Scientist: The target is a THUMP domain-containing protein from a Thermoprotei archaeon, possibly just one domain of it: MSHSPIYMVTVRPGREEKCLMDLRDAIFPLDREVRVERTEISGVLLIKSTLNFRSLVGLLVNKPIRHLMRVIKLEEVTNIGCYEDLLRKIRTKLPRDKNTAIEIELRGKSKSISSRLKLCIKEYFKDIRICGMKNADIVLLIEGIGSLLGYSIYSKDEYRLTRISSIYDEIIKRVLSKSGNLD

The starting design is a 65-residue minibinder: MSEEQKEIAEKFKEAIVKHVSSGIDDPKEIFHEAFKELGMDSEEAFEILEALMDEIEEEKEEEEQ

Co-folded model of the target and the binder:
Amino acid sequence: MSHSPIYMVTVRPGREEKCLMDLRDAIFPLDREVRVERTEISGVLLIKSTLNFRSLVGLLVNKPIRHLMRVIKLEEVTNIGCYEDLLRKIRTKLPRDKNTAIEIELRGKSKSISSRLKLCIKEYFKDIRICGMKNADIVLLIEGIGSLLGYSIYSKDEYRLTRISSIYDEIIKRVLSKSGNLD
Amino acid sequence: MSEEQKEIAEKFKEAIVKHVSSGIDDPKEIFHEAFKELGMDSEEAFEILEALMDEIEEEKEEEEQ
């Protein structure tokens, strides 16, 4: 039974094939069994790799890939019809004593479960401290990709690193403003 | 952040300034050159990135108050 992590990667629409090849080339030296696949959703790729999240993000920051936007580890992936069972499993992994922000993004066919998913979250997670992102200790991402549904549970620090495309500019601007080397 | 991590983070910031000053425009290439200059592997790069994002978030929270 394979237990290789699955990652959802977002790229600029129209650049999927180029990013797929670049990702495969970047990861292959560290994981010769890497697989990168397009999905039915524009701008969304899936990566199956033995690299953990920290190693993958560090690699992609160190060997930048044009048009790459987000890298998200999917703890598990299931069919959208199994959303209730998935939510019950997620509930067992959420701490009661920490603040949790929930972000849901459903794409294509998975949009059909949006209202039911949100109602089930309200019911199943009623004993969880749900908050906005600013006050969160934990971030739960729920990602719908056509008929697939996956999730990730991150610390706030890890969550910020999923947005690879935005962190470059943010860090550079802060470094330059603090150093006094602004143009 | 440990004292060692602070030192490495400062070296990374200096490398960023250096490569911006050399005329590189692409943020991704600036990061690549800075990490390459310091000889960091992927785990080290992740740790520095995590520390810098913490600093930025703390600064943003202070500014919003």

Where does it sit?

Colleague: Its three helices lie against the target's helical stretches from Arg54 to Asn62 and Asp157 to Ser179, and the loop around Pro64. Hydrophobic target residues such as Val61, Leu161, Ile171 and Ile172 are bordered by charged ones. The structures and binding outcomes here are all predictions, with no affinity measurements behind them.

Scientist: Call the best design so far the parent. With the binder mutations M40Q and F46W, does it lose or gain affinity?

Colleague: It is predicted to lose affinity, and no reliable pose emerges. In the parent, Met40's backbone hydrogen-bonds to the target's Asn62, while Phe46 rests against the target's Arg54, Val57 and Leu161. Tryptophan may be too bulky there, or glutamine may unsettle the loop, but the two effects can't be separated.

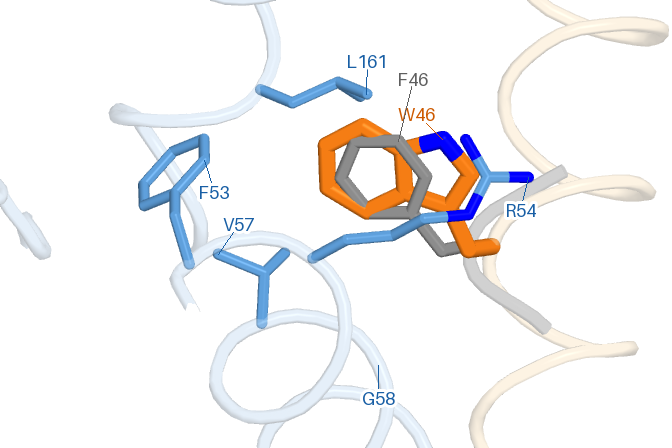
F46W near the target's Arg54, Val57 and Leu161, with the old side chain gray, the new one orange and target residues blue. Throughout, dashed lines are the polar contacts of just the one model drawn; some don't hold up in repeat predictions, and the text doesn't count them.

Scientist: After S21T and P27K, does binding go down?

Colleague: No, predicted binding stays level. Binder position 21 has no lasting target contact either way. Pro27 touches the target's Tyr168 and Asp169, whereas lysine touches Asp169 and Ile172 and forms a salt bridge with Asp169. The binder's Leu49 also loses the target's Leu161, so gains and losses may cancel. The parent stays.

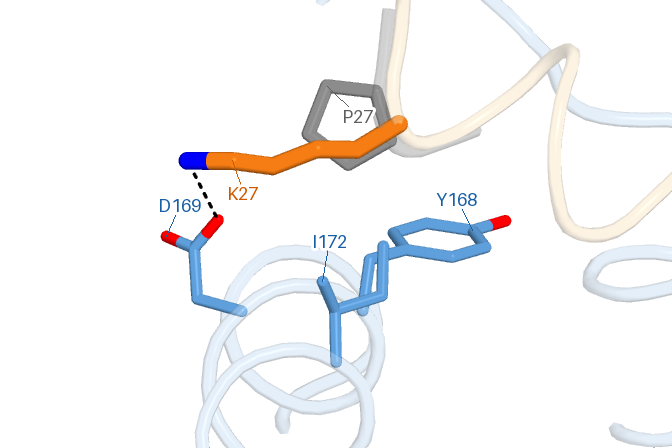
P27K beside the target's Tyr168, Asp169 and Ile172.

Scientist: Does H32Q reduce affinity?

Colleague: No, it leaves the computed affinity about as it is. Like the binder's histidine, glutamine hydrogen-bonds to the backbone of the target's Asn62 and leans on Pro64. Either polar side chain seems able to do the job, and His32 stays.

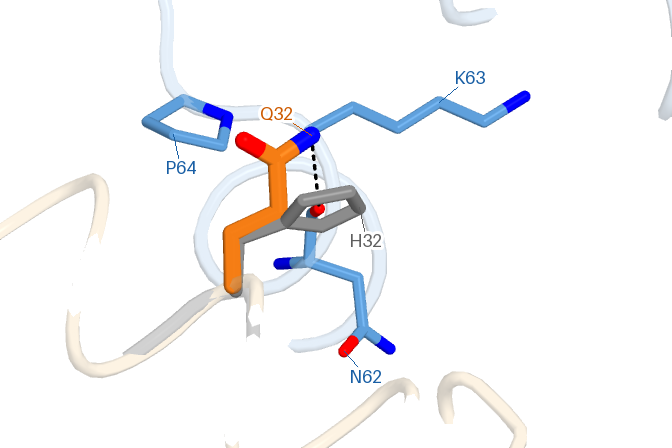
H32Q with the target's Asn62, Lys63 and Pro64.

Scientist: How does E50P compare with the parent?

Colleague: It falls short in predicted affinity. The binder's Glu50 forms a salt bridge with the target's Arg54, though it also lies near the like-charged Asp157. The proline design has no dependable pose. Proline removes the charge and lacks the backbone NH that a helix needs, so it probably disturbs the third helix too.

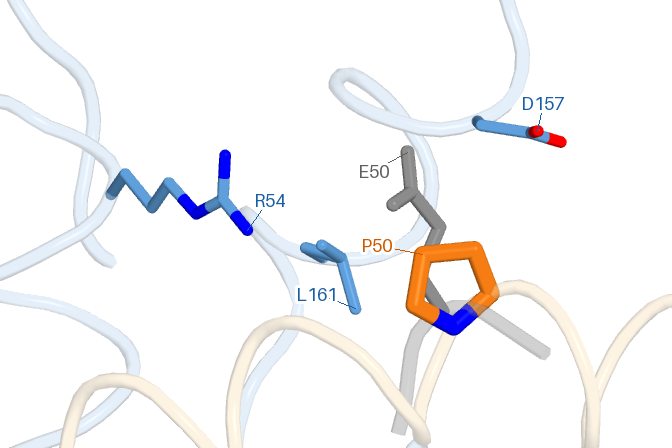
E50P near the target's Arg54, Asp157 and Leu161.

Scientist: Does V20P leave affinity intact?

Colleague: No, predicted affinity drops. Val20, in the binder's first helix, sits against the target's Leu176. With proline, the complex can't be placed with confidence, plausibly because the helix carrying that hydrophobic contact is distorted.

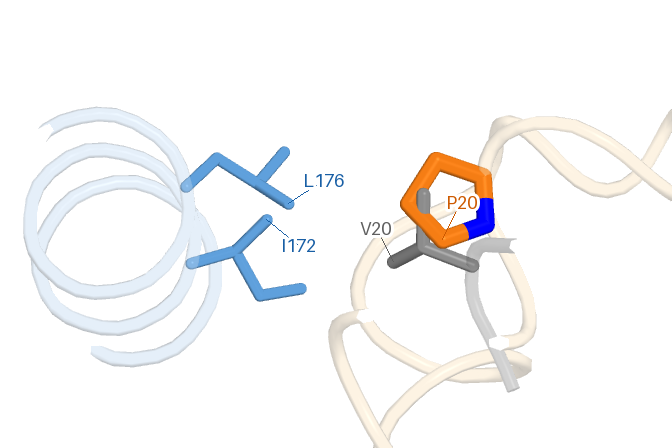
V20P alongside the target's Ile172 and Leu176.

Scientist: Does A45S lose or gain affinity?

Colleague: It gains affinity in the prediction. Ala45, on the binder's third helix, only grazes the target's Gly58. Serine adds a hydroxyl that hydrogen-bonds to the target's Asn62, which likely explains the gain: a new polar contact for very little added bulk. This design becomes the parent.

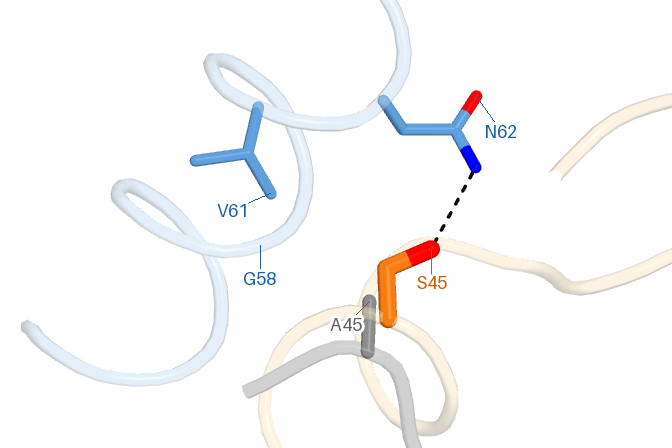
A45S with the target's Gly58, Val61 and Asn62.

Scientist: With I30F and S45H, does binding go down?

Colleague: Yes, predicted binding goes down sharply, and there is no trustworthy pose. In the parent, Ile30 contacts the target's Ile172 and Ser45 bonds to its Asn62. Both replacements bring in rings, which may crowd the interface or the binder's own core. Either or both could be responsible.

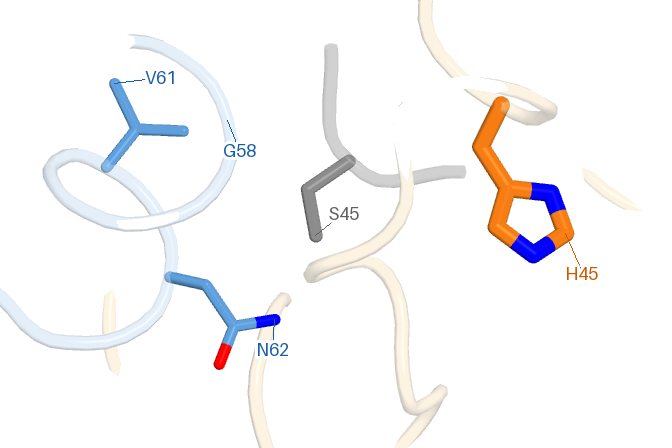
S45H, laid onto the parent's pose, by the target's Gly58, Val61 and Asn62.

Scientist: Does S42P reduce affinity?

Colleague: No, the modelled affinity is essentially unchanged. Proline keeps Ser42's contacts with the target's Gly58 and Leu59 and adds Ser55. Among smaller shifts, the binder's Glu43 pairs with the target's Arg54, while its Glu57 stops resting on Arg160. Position 42 is at the start of the third helix, where proline is usually easier to accommodate. The parent keeps serine.

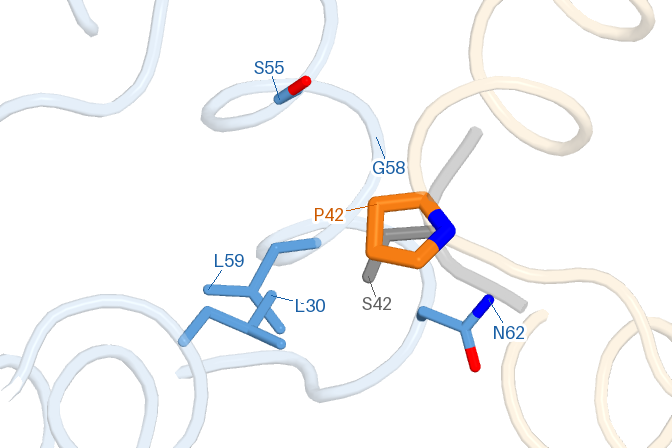
S42P near the target's Ser55, Gly58 and Leu59.

Scientist: How does the design with F31R and F35Q compare?

Colleague: It falls far short of the parent in predicted binding. On the binder's second helix, Phe31 nestles against the target's Tyr168, Ile171 and Ile172, and Phe35 covers its Val61. With both replaced, no convincing pose remains. Charged and polar side chains probably suit this greasy surface poorly, though I can't apportion the loss.

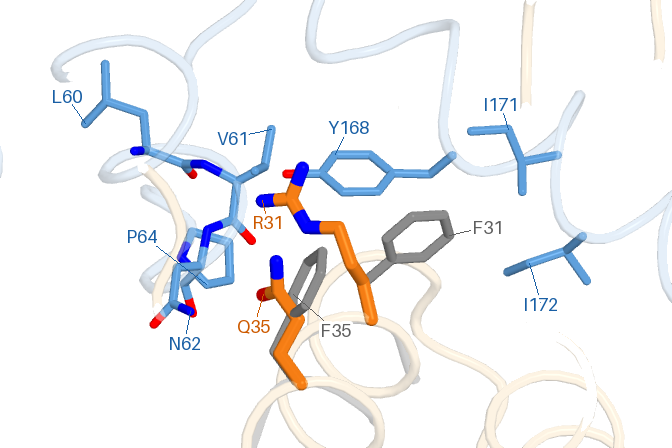
F31R and F35Q, laid onto the parent's pose, with the target's Val61, Tyr168, Ile171 and Ile172.

Scientist: Does F35G alone leave affinity intact?

Colleague: No, computed affinity drops. Glycine has no side chain to cover the target's Val61. The binder's Phe31 picks up Val61 but lets go of Ile172, and its Met40 loses the backbone bond to the target's Asn62. That suggests Phe35 both makes a contact and holds its neighbors in place, although glycine may also loosen the helix.

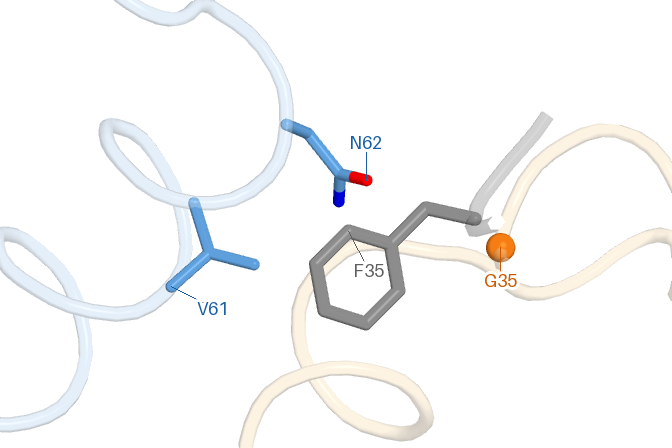
F35G beside the target's Val61 and Asn62.

Scientist: Do K28Q and S42N together lose or gain affinity?

Colleague: Neither, according to the prediction. Gln28 lies on the target's Pro64 and Tyr168, as lysine does. Asn42 keeps serine's contacts with the target's Gly58 and Leu59 and adds a hydrogen bond to Asn62, while the binder's Asp26 gains a salt bridge with the target's Arg66. Extra polar contacts don't always pay, perhaps because these groups give up water to make them. Neither mutation is kept.

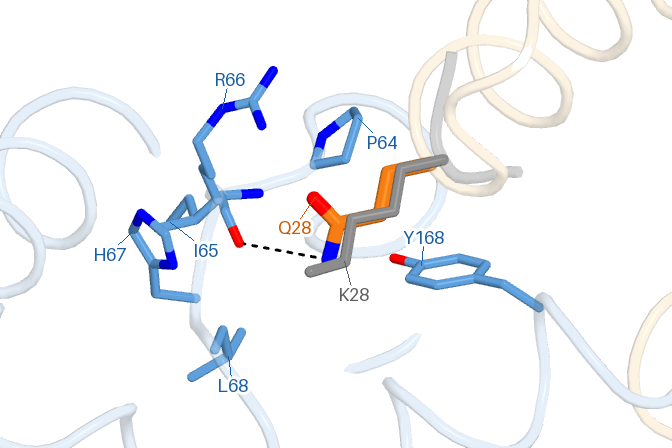
K28Q near the target's Pro64, Arg66 and Tyr168.

Scientist: After I56T, does binding go down?

Colleague: Yes, it is expected to weaken. Ile56, on the binder's third helix, spans the target's Glu170, Ile171 and Arg174, while the smaller, more polar threonine reaches only Arg174. The binder's Leu49 and Met53 also lose the target's Ile167, and its Lys60 loses the salt bridge to Glu170. Isoleucine's hydrophobic bulk appears to keep this stretch seated.

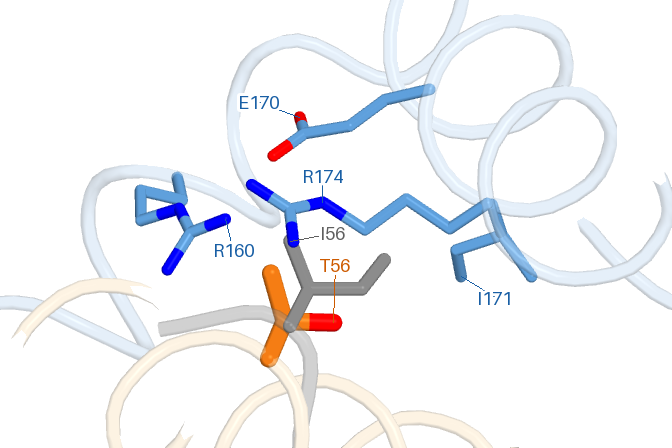
I56T with the target's Glu170, Ile171 and Arg174.

Scientist: Do A9V and K28S reduce affinity?

Colleague: No, they raise predicted affinity greatly, making this design the parent. Binder position 9 has no steady contact with the target before or after, and Ser28 keeps lysine's contacts with the target's Pro64 and Tyr168. The binder's Asp26 now lies against the target's Arg66 and forms a salt bridge with it.

Removing a positive charge near that arginine may help, but the design with K28Q gains the same bridge without a predicted benefit. Valine might instead steady the binder's fold. The contacts don't explain so large a gain, and neither mutation can take the credit alone.

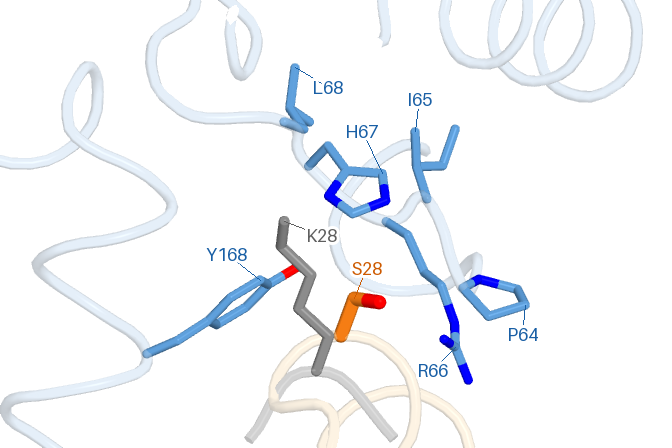
K28S near the target's Pro64, Arg66 and Tyr168.

Scientist: How does the design with S42P and M53L compare?

Colleague: Its predicted affinity closely matches the parent's. Pro42 retains the target's Gly58 and Leu59 and also touches Asn62. Leu53 fits against the target's Arg160, Ile167 and Ile171 as methionine does, but the backbone hydrogen bond to Arg160 disappears. The binder's Asp54 is also no longer close to the target's like-charged Asp157, which may compensate. The parent stands.

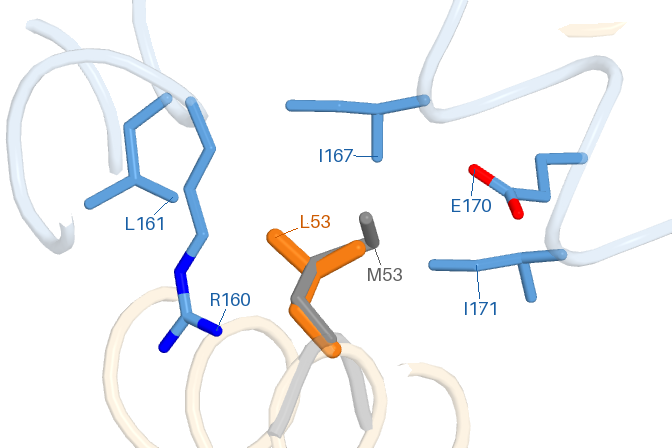
M53L among the target's Arg160, Ile167 and Ile171.

Scientist: Do E44Q and M53L leave affinity intact?

Colleague: No, predicted affinity drops steeply. Binder position 44 makes no stable target contact with either residue, and Leu53 again keeps the packing without the backbone bond. The binder's Glu59 loses its salt bridge to the target's Lys178, its Asp26 no longer packs against Arg66, and its Lys60 comes near the like-charged Arg174. Since M53L is tolerated alongside S42P, suspicion falls on E44Q or the combination, but these shifts don't readily account for such a drop.

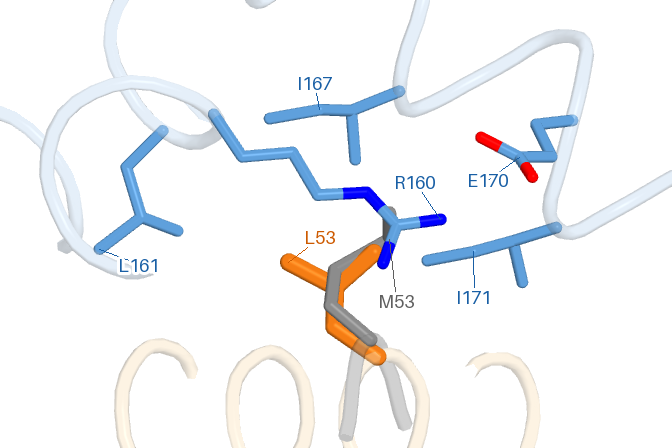
M53L with the target's Arg160, Ile167, Glu170 and Ile171.

Scientist: Which design is best overall?

Colleague: The one carrying A9V, K28S and A45S, which has a confidently modelled interface and is predicted to bind far better than the start: MSEEQKEIVEKFKEAIVKHVSSGIDDPSEIFHEAFKELGMDSEESFEILEALMDEIEEEKEEEEQ

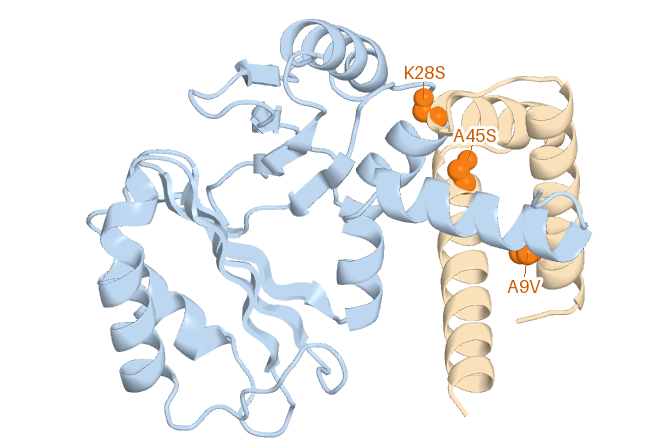
The final complex, with the target pale blue, the binder pale orange and side chains that differ from the start as orange spheres.

Scientist: So what does this target want from a binder?

Colleague: The predictions favor a hydrophobic center: binder Phe31 on the target's Tyr168, Ile171 and Ile172, Phe35 on Val61, Phe46 on Val57 and Leu161, and methionine, or possibly leucine, at 53 with Ile56 around the target's Ile171.

At the edges, they favor a small hydrogen-bonding serine at binder position 45 and histidine or glutamine at 32, both facing the target's Asn62. Ser28 and Val9 are favored as a pair. The best design also sets acidic side chains against the target's Arg54, Arg66, Arg174 and Lys178, while binder position 42 accepts some variety.

The predictions argue against proline at binder positions 20 and 50, and against stripping hydrophobic bulk from 35 or 56. On evidence from paired mutations only, they also discourage a charge at 31, larger rings at 30, 45 or 46, and glutamine at 40 or 44.